Researcher: The target is 8-oxo-dGTP diphosphatase from Rubritalea: MPTDSRMSAEISSEARIMEVVCAVLFDQQGKVLVCQRPEGKMLAGKWEFPGGKVDAGESFEEALHREMHEELDCEVLIRRKLSPVLHAYESLTIRLHPFVCSLGEDLPRALEHAAISWVESSELNNLDLACADREIANELLLSS

The starting nanobody, numbered sequentially rather than by an antibody scheme, is: EVQLVESGGGLVQAGGSLRLSCVASGIDILFDAFAWYRQPPGNERDWVATIFAEETEYADSVKGRFTVSRDNAKNTLYLQMNSLEPEDTATYYCWDEDRDIWGQGTLVTVSS

Predicted structure:
């Protein structure tokens, strides 16, 4: 843990952390949903688990449900949480909170992504995943 | 109110350089991804470059010539354009990817 110096600008302290949630969403056949980032956005063409930033005043679960509605027009049931993934930049740290979910009644639709796909968990490493999402995929494979 | 205001456009000769600025107000640019787009006369907007934190991506047509950067203290994004060609003539826009907010644009004209 970094030592706390009250006189220095503690960039590694809790200042400038961006909380992000994502869904590791399984269908009834045990396939997991991955989404392809659209052209014109950061990491275009890479695959990711759907999710987004936690808004001020939201719980992680509220943010997850909101993002599932916004991105996929679907409802999910949260089953458990996986280990958070940290990705540190010079001035910002992203803290990604993955939630294992099962699909509700409605099928997801690609409202914001270039494509969505249901894949076997064993096939996740064959995809061009964003770095943080690859860490999540690895945890899934180890714990299965 | 969140606003993005581009500036720095103008007339430049082929081979020249120009630096565009996009000043943001009402938000802290640290937490958002931003992009530059350009719209050549009579055409659709084309993606130019994207920046989030220190990660950058560029369209093939501008790689090696354009550099996107940010100054968080000034809440400003930059697009440094070098080795300009007449085909770079366009109105350049900055865009907040996360909020879907566009600036009003700044015109760049590259003469031969």
């Amino acid at each position: 843990m970094p030592t706390d110096s009250r006189m220095s600008a503690e960039i590694s302290s809790e200042a400038r952390i961006m909380e992000v949630v994502c869904a590791v969403l399984f269908d009834q056949q045990g396939k997991v949903l991955v989404c392809q980032r659209p052209e014109g956005k950061m990491l275009a063409g890479k695959w990711e688990f759907p999710g987004g930033k936690v808004d001020a005043g939201e719980s992680f679960e509220e943010a997850l449900h909101r993002e599932m509605h916004e991105e996929l027009d679907c409802e999910v049931l949260i089953r458990r949480k996986l280990s958070p993934v940290l990705h540190a930049y010079e001035s910002l740290t992203i803290r990604l909170h993955p939630f294992v979910c099962s699909l509700g009644e409605d099928l997801p639709r690609a409202l914001e992504h270039a494509a969505i796909s249901w894949v076997e968990s064993s096939e996740l490493n064959n995809l061009d995943l964003a770095c943080a999402d690859r860490e999540i995929a690895n945890e899934l494979l180890l714990s299965s | 109110e969140v606003q993005l205001v581009e500036s720095g456009g103008g007339l430049v000769q082929a081979g020249g350089s120009l630096r565009l600025s996009c000043v943001a107000s009402g938000i802290d640019i640290l937490f958002d991804a931003f992009a530059w787009y350009r719209q050549p006369p009579g055409n659709e907007r084309d993606w130019v470059a994207t920046i989030f934190a220190e990660e950058t991506e560029y369209a093939d047509s501008v790689k090696g010539r354009f550099t996107v950067s940010r100054d968080n203290a000034k809440n400003t994004l930059y697009l440094q354009m070098n080795s300009l060609e007449p085909e770079d003539t366009a109105t350049y826009y900055c865009w907040d990817e996360d909020r879907d907010i566009w600036g009003q644009g700044t015109l760049v004209t590259v003469s031969s």

Modeller: All structures and binding effects here are computed predictions, not experimental measurements.

Researcher: The first round is T50V, in the binder's CDR2, where Thr50 rests against the target's Met42. Is predicted binding tightened or loosened?

Modeller: Tightened, by the look of it. Val50 keeps Met42 and also reaches the target's Lys41. Swapping a hydroxyl for a methyl probably suits the greasy methionine and the lysine's hydrocarbon stem. This design becomes the parent, the basis for further mutations.

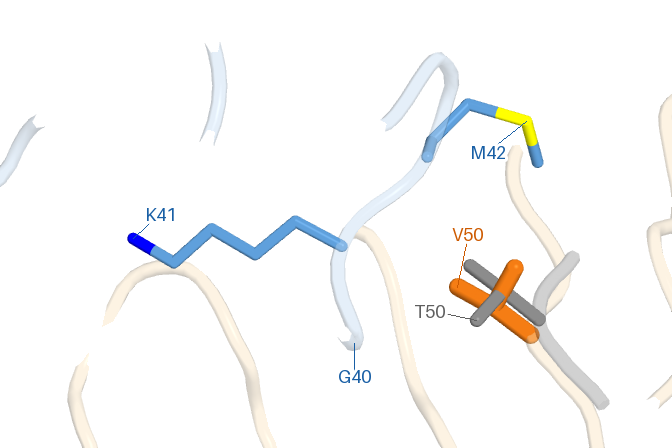
T50V beside the target's Gly40, Lys41 and Met42, with the old side chain gray, the new one orange and target residues blue. Each close-up shows one of several predicted models, with close polar atoms joined by dashes; a bond that most other predictions lack is treated as absent in the text.

Researcher: In CDR1, Asp32 forms a salt bridge with the target's Lys53. Does the D32N variant retain less predicted affinity than the parent?

Modeller: Yes, it retains less. Asn32 still hydrogen-bonds to Lys53, but a neutral amide is probably a poor substitute for the charge. Contacts also shift elsewhere, with hydrogen bonds gained at the target's Ser91 and lost at its Met42. Asp32 stays.

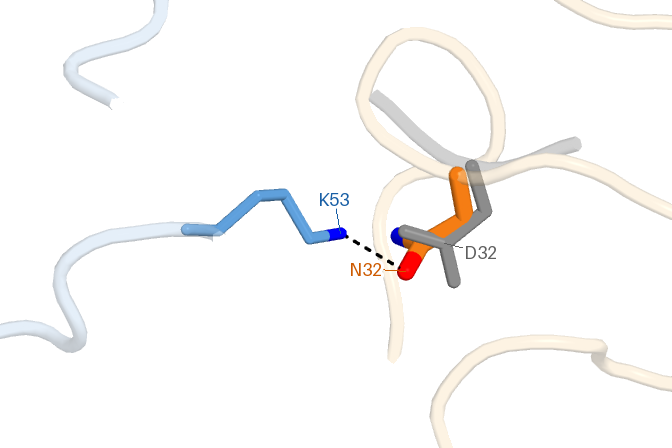
D32N with the target's Lys53.

Researcher: D32Y puts an aromatic ring in place of that same salt-bridging aspartate. How does it alter recognition of the target?

Modeller: Predicted recognition worsens. Tyr32 lies against Lys53 without pairing with its charge, and the binder's neighbouring Phe31 loses its backbone hydrogen bond to that lysine. Packing apparently cannot replace the ion pair.

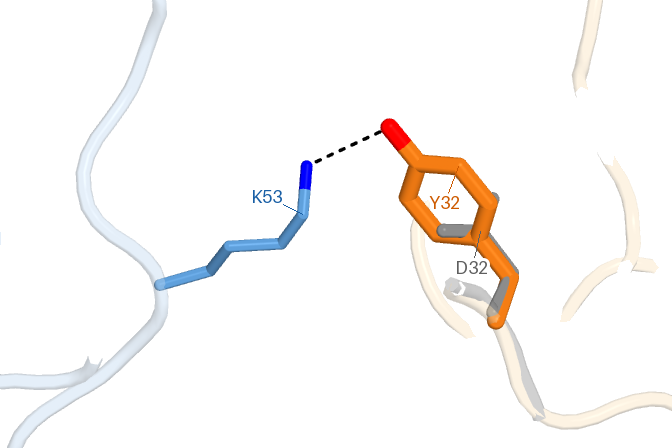
D32Y with the target's Lys53.

Researcher: Ala53, in the binder's CDR2, touches the target's Tyr89. Which direction does affinity move with A53V?

Modeller: Essentially nowhere, in the prediction. Val53 adds contact with the target's Leu92, while the binder's Asp98 stops packing against the target's Lys53. There seems to be room for valine but no net benefit, so the parent keeps alanine.

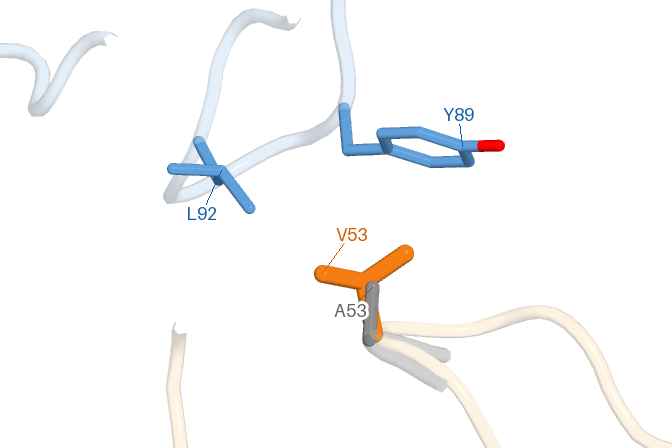
A53V near the target's Tyr89 and Leu92.

Researcher: Next is D28Y/E57W. Asp28 in CDR1 pairs with the target's Arg16, while Glu57 in CDR2 touches its Met42 and hydrogen-bonds to its Leu43 backbone. Is predicted binding lower or higher?

Modeller: Much lower, and the model finds no dependable placement for the binder. Bulky rings replace acids that made specific polar contacts, but the blame cannot be divided between them. Both mutations are dropped.

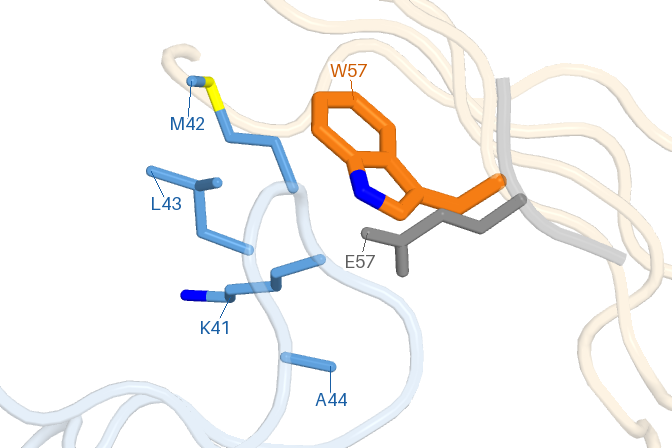
E57W beside the target's Lys41, Met42, Leu43 and Ala44.

Researcher: In CDR3, Trp95 leans on the target's Lys41. Glu97 touches that lysine too, forms a salt bridge with the target's Arg37 and hydrogen-bonds to its Met42 backbone. Does W95L/E97S leave the target bound more firmly than the parent does?

Modeller: Yes, more firmly, as modelled. Leu95 makes no consistent target contact, Ser97 has a backbone hydrogen bond with Lys41, and Val50 no longer reaches that lysine. So much lost contact does not explain a gain. Smaller side chains may let the loops settle together better, but neither mutation can be credited alone. Both join T50V in the new parent.

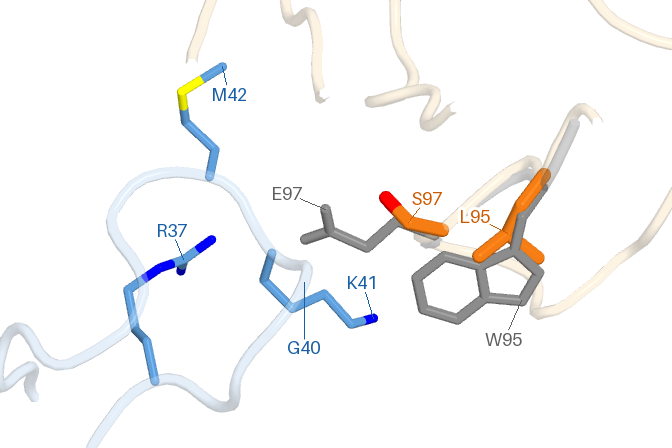
W95L/E97S near the target's Arg37, Gly40, Lys41 and Met42.

Researcher: E57L changes only the glutamate that touches the target's Met42 and bonds to its Leu43 backbone. Is predicted binding tightened or loosened?

Modeller: Loosened considerably, it appears. Leu57 only grazes the target's Lys41 and Met42. Leucine might seem a natural partner for methionine, but its side chain cannot hydrogen-bond, and the link to Leu43 is probably what matters. Glu57 stays.

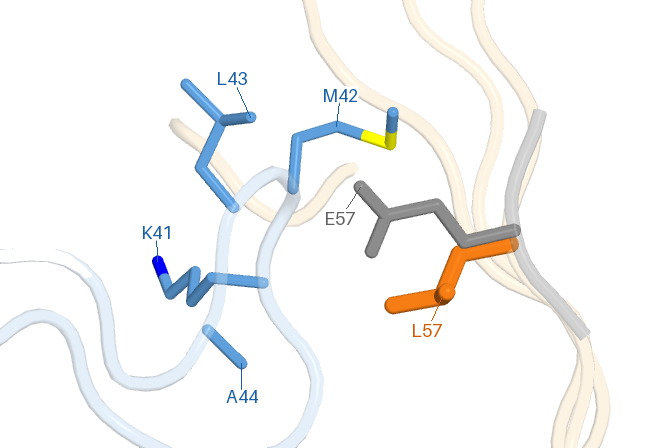
E57L beside the target's Lys41, Met42, Leu43 and Ala44.

Researcher: Phe52 in CDR2 nestles among the target's Met18, Met42, Tyr89, Leu92 and Ile94, with the binder's Ala53 against Tyr89. Does F52H/A53P retain less affinity than the parent?

Modeller: Yes, far less is predicted, and no reliable complex emerges. Histidine is smaller and more polar than this hydrophobic patch probably prefers, and proline may distort the loop. Either could be responsible, and neither is kept.

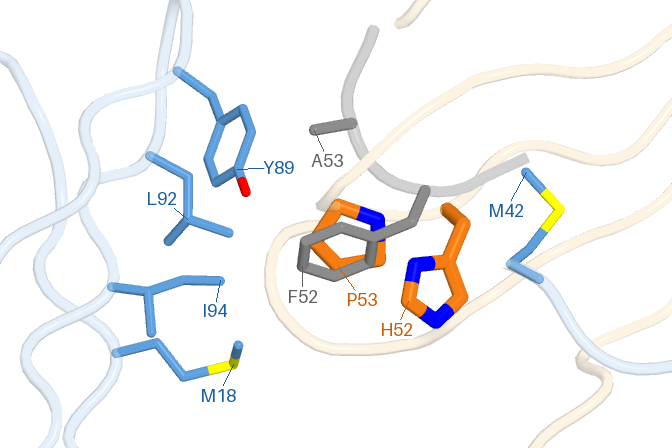
F52H/A53P among the target's Met18, Met42, Tyr89, Leu92 and Ile94.

Researcher: Phe31 in CDR1 lies against the target's Arg16, Met18 and Leu92, and has that backbone hydrogen bond with its Lys53. How does F31E alter recognition?

Modeller: Predicted recognition worsens sharply. Glu31 gains a salt bridge with Arg16 and keeps the backbone bond, but loses Met18 and Leu92. The binder shifts, and its Leu30 leaves Arg16. The new ion pair seems unable to repay the lost hydrophobic packing.

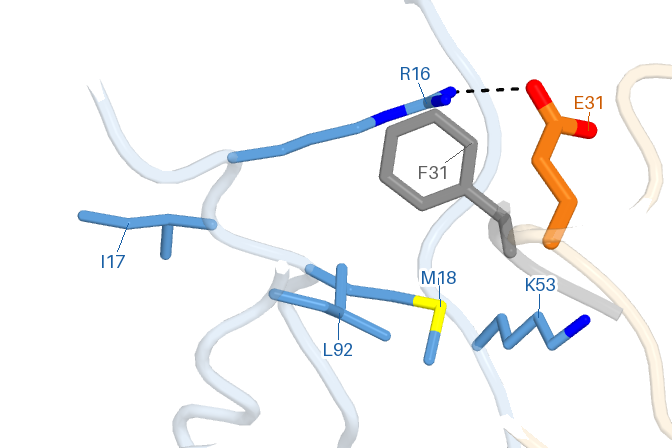
F31E with the target's Arg16, Ile17, Met18, Lys53 and Leu92.

Researcher: F31R/T56Y replaces the same phenylalanine, along with a CDR2 threonine that only brushes the target's Met42. Which direction does affinity move?

Modeller: Steeply downward in the model, with no trustworthy binding position. Arginine would bring positive charge near the target's Arg16 and Lys53, a plausible cause, though this round cannot separate it from the tyrosine's effect. The parent stands.

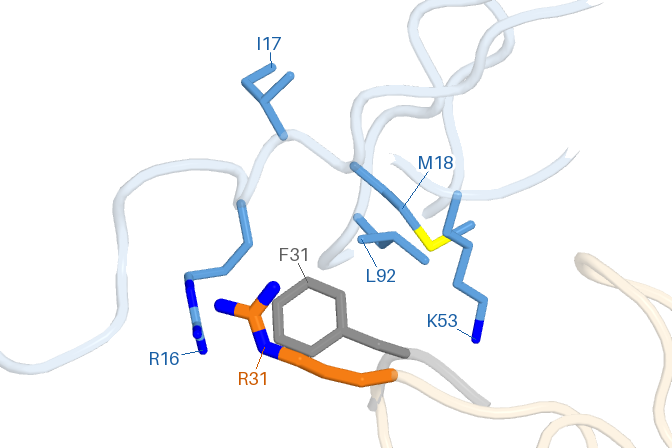
F31R, laid onto the parent's pose, near the target's Arg16, Met18, Lys53 and Leu92.

Researcher: Glu54 in CDR2 touches the target's Tyr89 and hydrogen-bonds to the backbone of its Glu90, close to that residue's own negative charge. Is predicted binding lower or higher after E54H?

Modeller: Lower by a wide margin. His54 keeps Tyr89 and removes the pairing of like charges, but the hydrogen bond goes too. That bond may be worth more than the repulsion costs, so Glu54 remains.

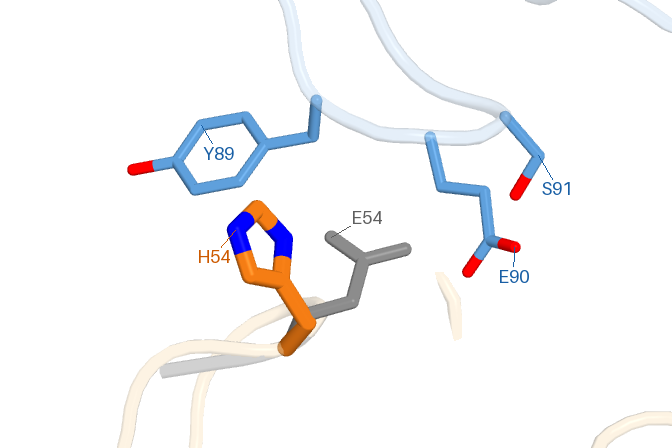
E54H beside the target's Tyr89, Glu90 and Ser91.

Researcher: D32W returns to the aspartate paired with the target's Lys53. Is the target held more firmly than by the parent?

Modeller: No, less firmly, according to the prediction. Trp32 rests against the lysine, as tyrosine does. Asparagine, tyrosine and tryptophan differ widely in size yet all fall short, which points to the missing negative charge.

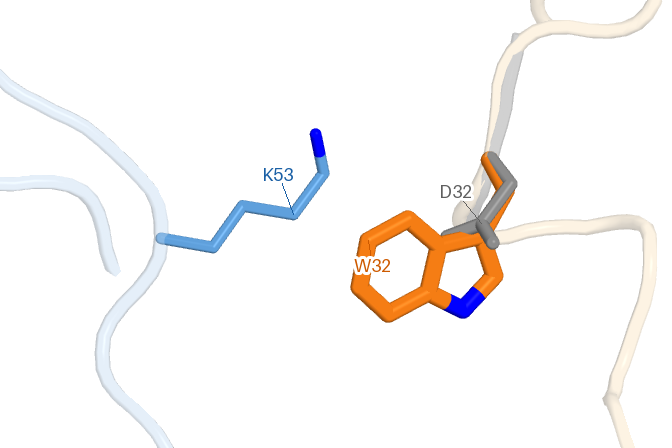
D32W with the target's Lys53.

Researcher: With D28S, which replaces the binder's salt-bridge partner for the target's Arg16, is predicted binding tightened or loosened?

Modeller: Loosened, it seems. Ser28 finds no lasting contact, and the binder's Phe31 slips off the target's Leu92. New hydrogen bonds from Glu54 to the target's Ser91 do not compensate. The salt bridge probably helps hold CDR1 in place, and Asp28 is kept.

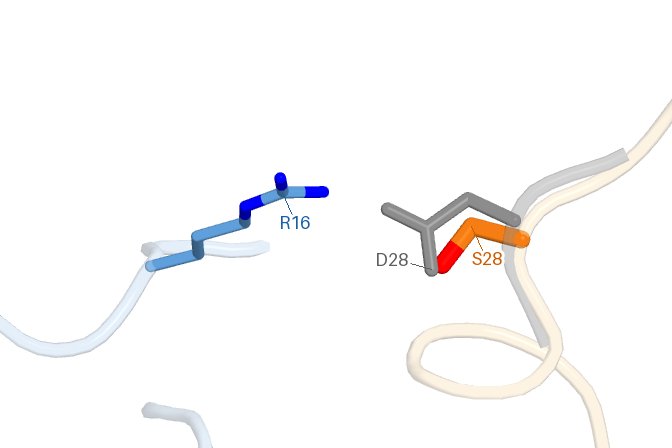
D28S with the target's Arg16.

Researcher: F52G/E55R changes the phenylalanine in the target's hydrophobic patch and a CDR2 glutamate resting on its Tyr89. Does this variant retain less predicted affinity?

Modeller: Yes, much less, and the model cannot settle on a bound arrangement. Glycine removes the whole ring and loosens the backbone, which could be enough, but the charge reversal at 55 may contribute. Neither is carried forward.

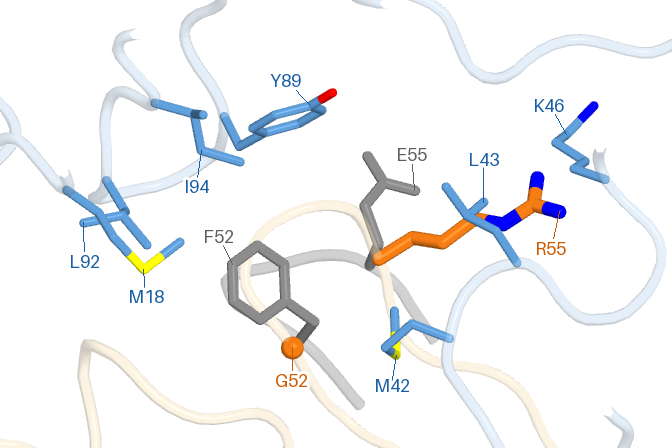
F52G/E55R near the target's Met18, Met42, Tyr89, Leu92 and Ile94.

Researcher: Leu30 in CDR1 contacts the target's Arg16, Ser91 and Leu92, and Glu55 still sits on its Tyr89. How does L30N/E55M alter recognition?

Modeller: Recognition is predicted to worsen greatly. The binder shifts, with Asn30 making only a hydrogen bond to Ser91, while Met55 touches Tyr89 and the target's Met42. Losing the leucine's packing is a likely cause, though the paired mutations leave that unproven. Both are discarded.

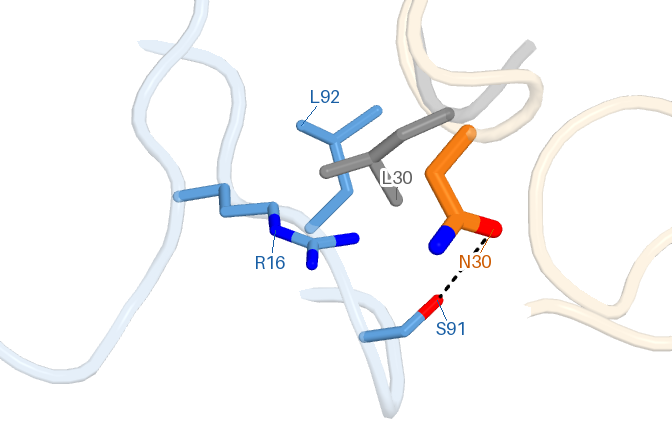
L30N near the target's Arg16, Ser91 and Leu92.

Researcher: F31L puts a smaller hydrophobic residue where the ring meets the target's Arg16, Met18 and Leu92. Which direction does predicted affinity move?

Modeller: Downward, though less steeply than with glutamate. Leu31 keeps Arg16, Met18 and the backbone bond to the target's Lys53, but misses Leu92, and the binder's Leu30 loses Arg16. Leucine seems to offer suitable chemistry with too little reach.

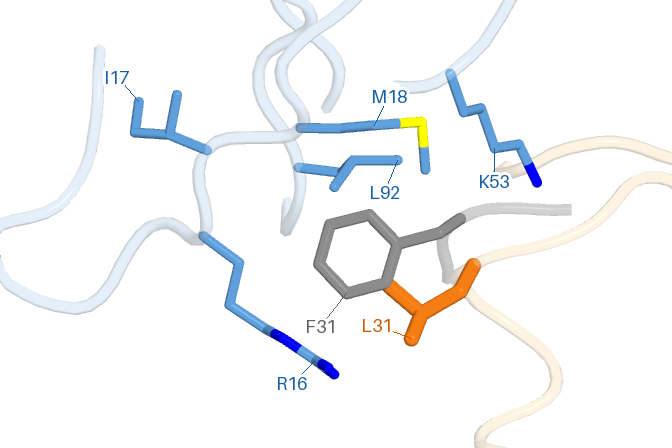
F31L with the target's Arg16, Ile17, Met18, Lys53 and Leu92.

Researcher: F31R now replaces that same ring on its own. Is predicted binding lower or higher?

Modeller: Far lower, with no convincing placement on the target. Arginine can therefore cause such a collapse without T56Y. It probably both forfeits hydrophobic packing and repels the target's Arg16 and Lys53. Phe31 stays.

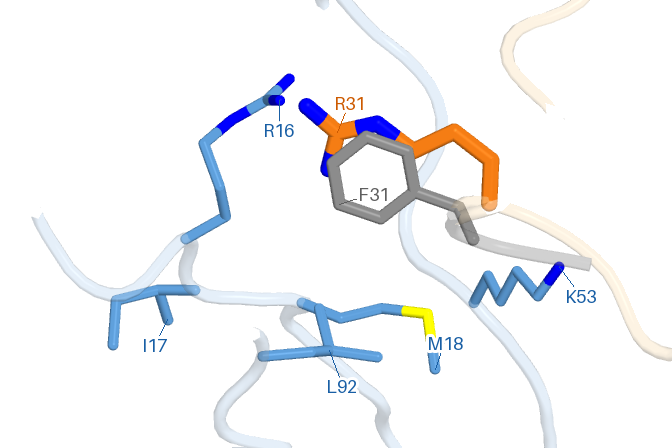
F31R alone, laid onto the parent's pose, near the target's Arg16, Met18, Lys53 and Leu92.

Researcher: Which design comes out best overall?

Modeller: The one carrying T50V/W95L/E97S. Its predicted binding is far better than the starting nanobody's, although the modelled interface is only moderately certain. Its sequence is: EVQLVESGGGLVQAGGSLRLSCVASGIDILFDAFAWYRQPPGNERDWVAVIFAEETEYADSVKGRFTVSRDNAKNTLYLQMNSLEPEDTATYYCLDSDRDIWGQGTLVTVSS

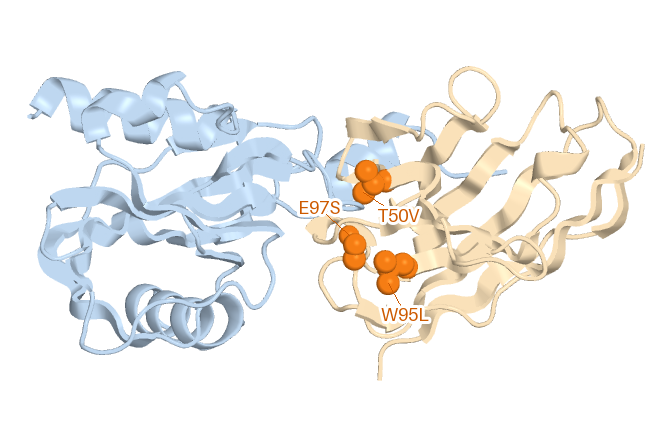
The final complex, with the target pale blue, the binder pale orange and the side chains that differ from the start as orange spheres.

Researcher: What does this target want from a binder?

Modeller: The predictions favor hydrophobic cover for the target's Met18, Tyr89, Leu92 and Ile94, supplied by the binder's Phe31 and Phe52 with Leu30 alongside. The evidence is firmest for Phe31, since the other two change only in paired mutations. Around that core, they favor Asp28 and Asp32 facing the target's Arg16 and Lys53, and Glu54 and Glu57 hydrogen-bonding to the backbone of its Glu90 and Leu43. Near the target's Lys41 and Met42, they prefer valine at binder position 50 and the smaller Leu95 and Ser97 taken together.

They disfavor charge or a smaller side chain at 31, neutral replacements for the salt-bridging aspartates, and giving up the glutamates' backbone hydrogen bonds, even to gain a greasier side chain or remove a like charge.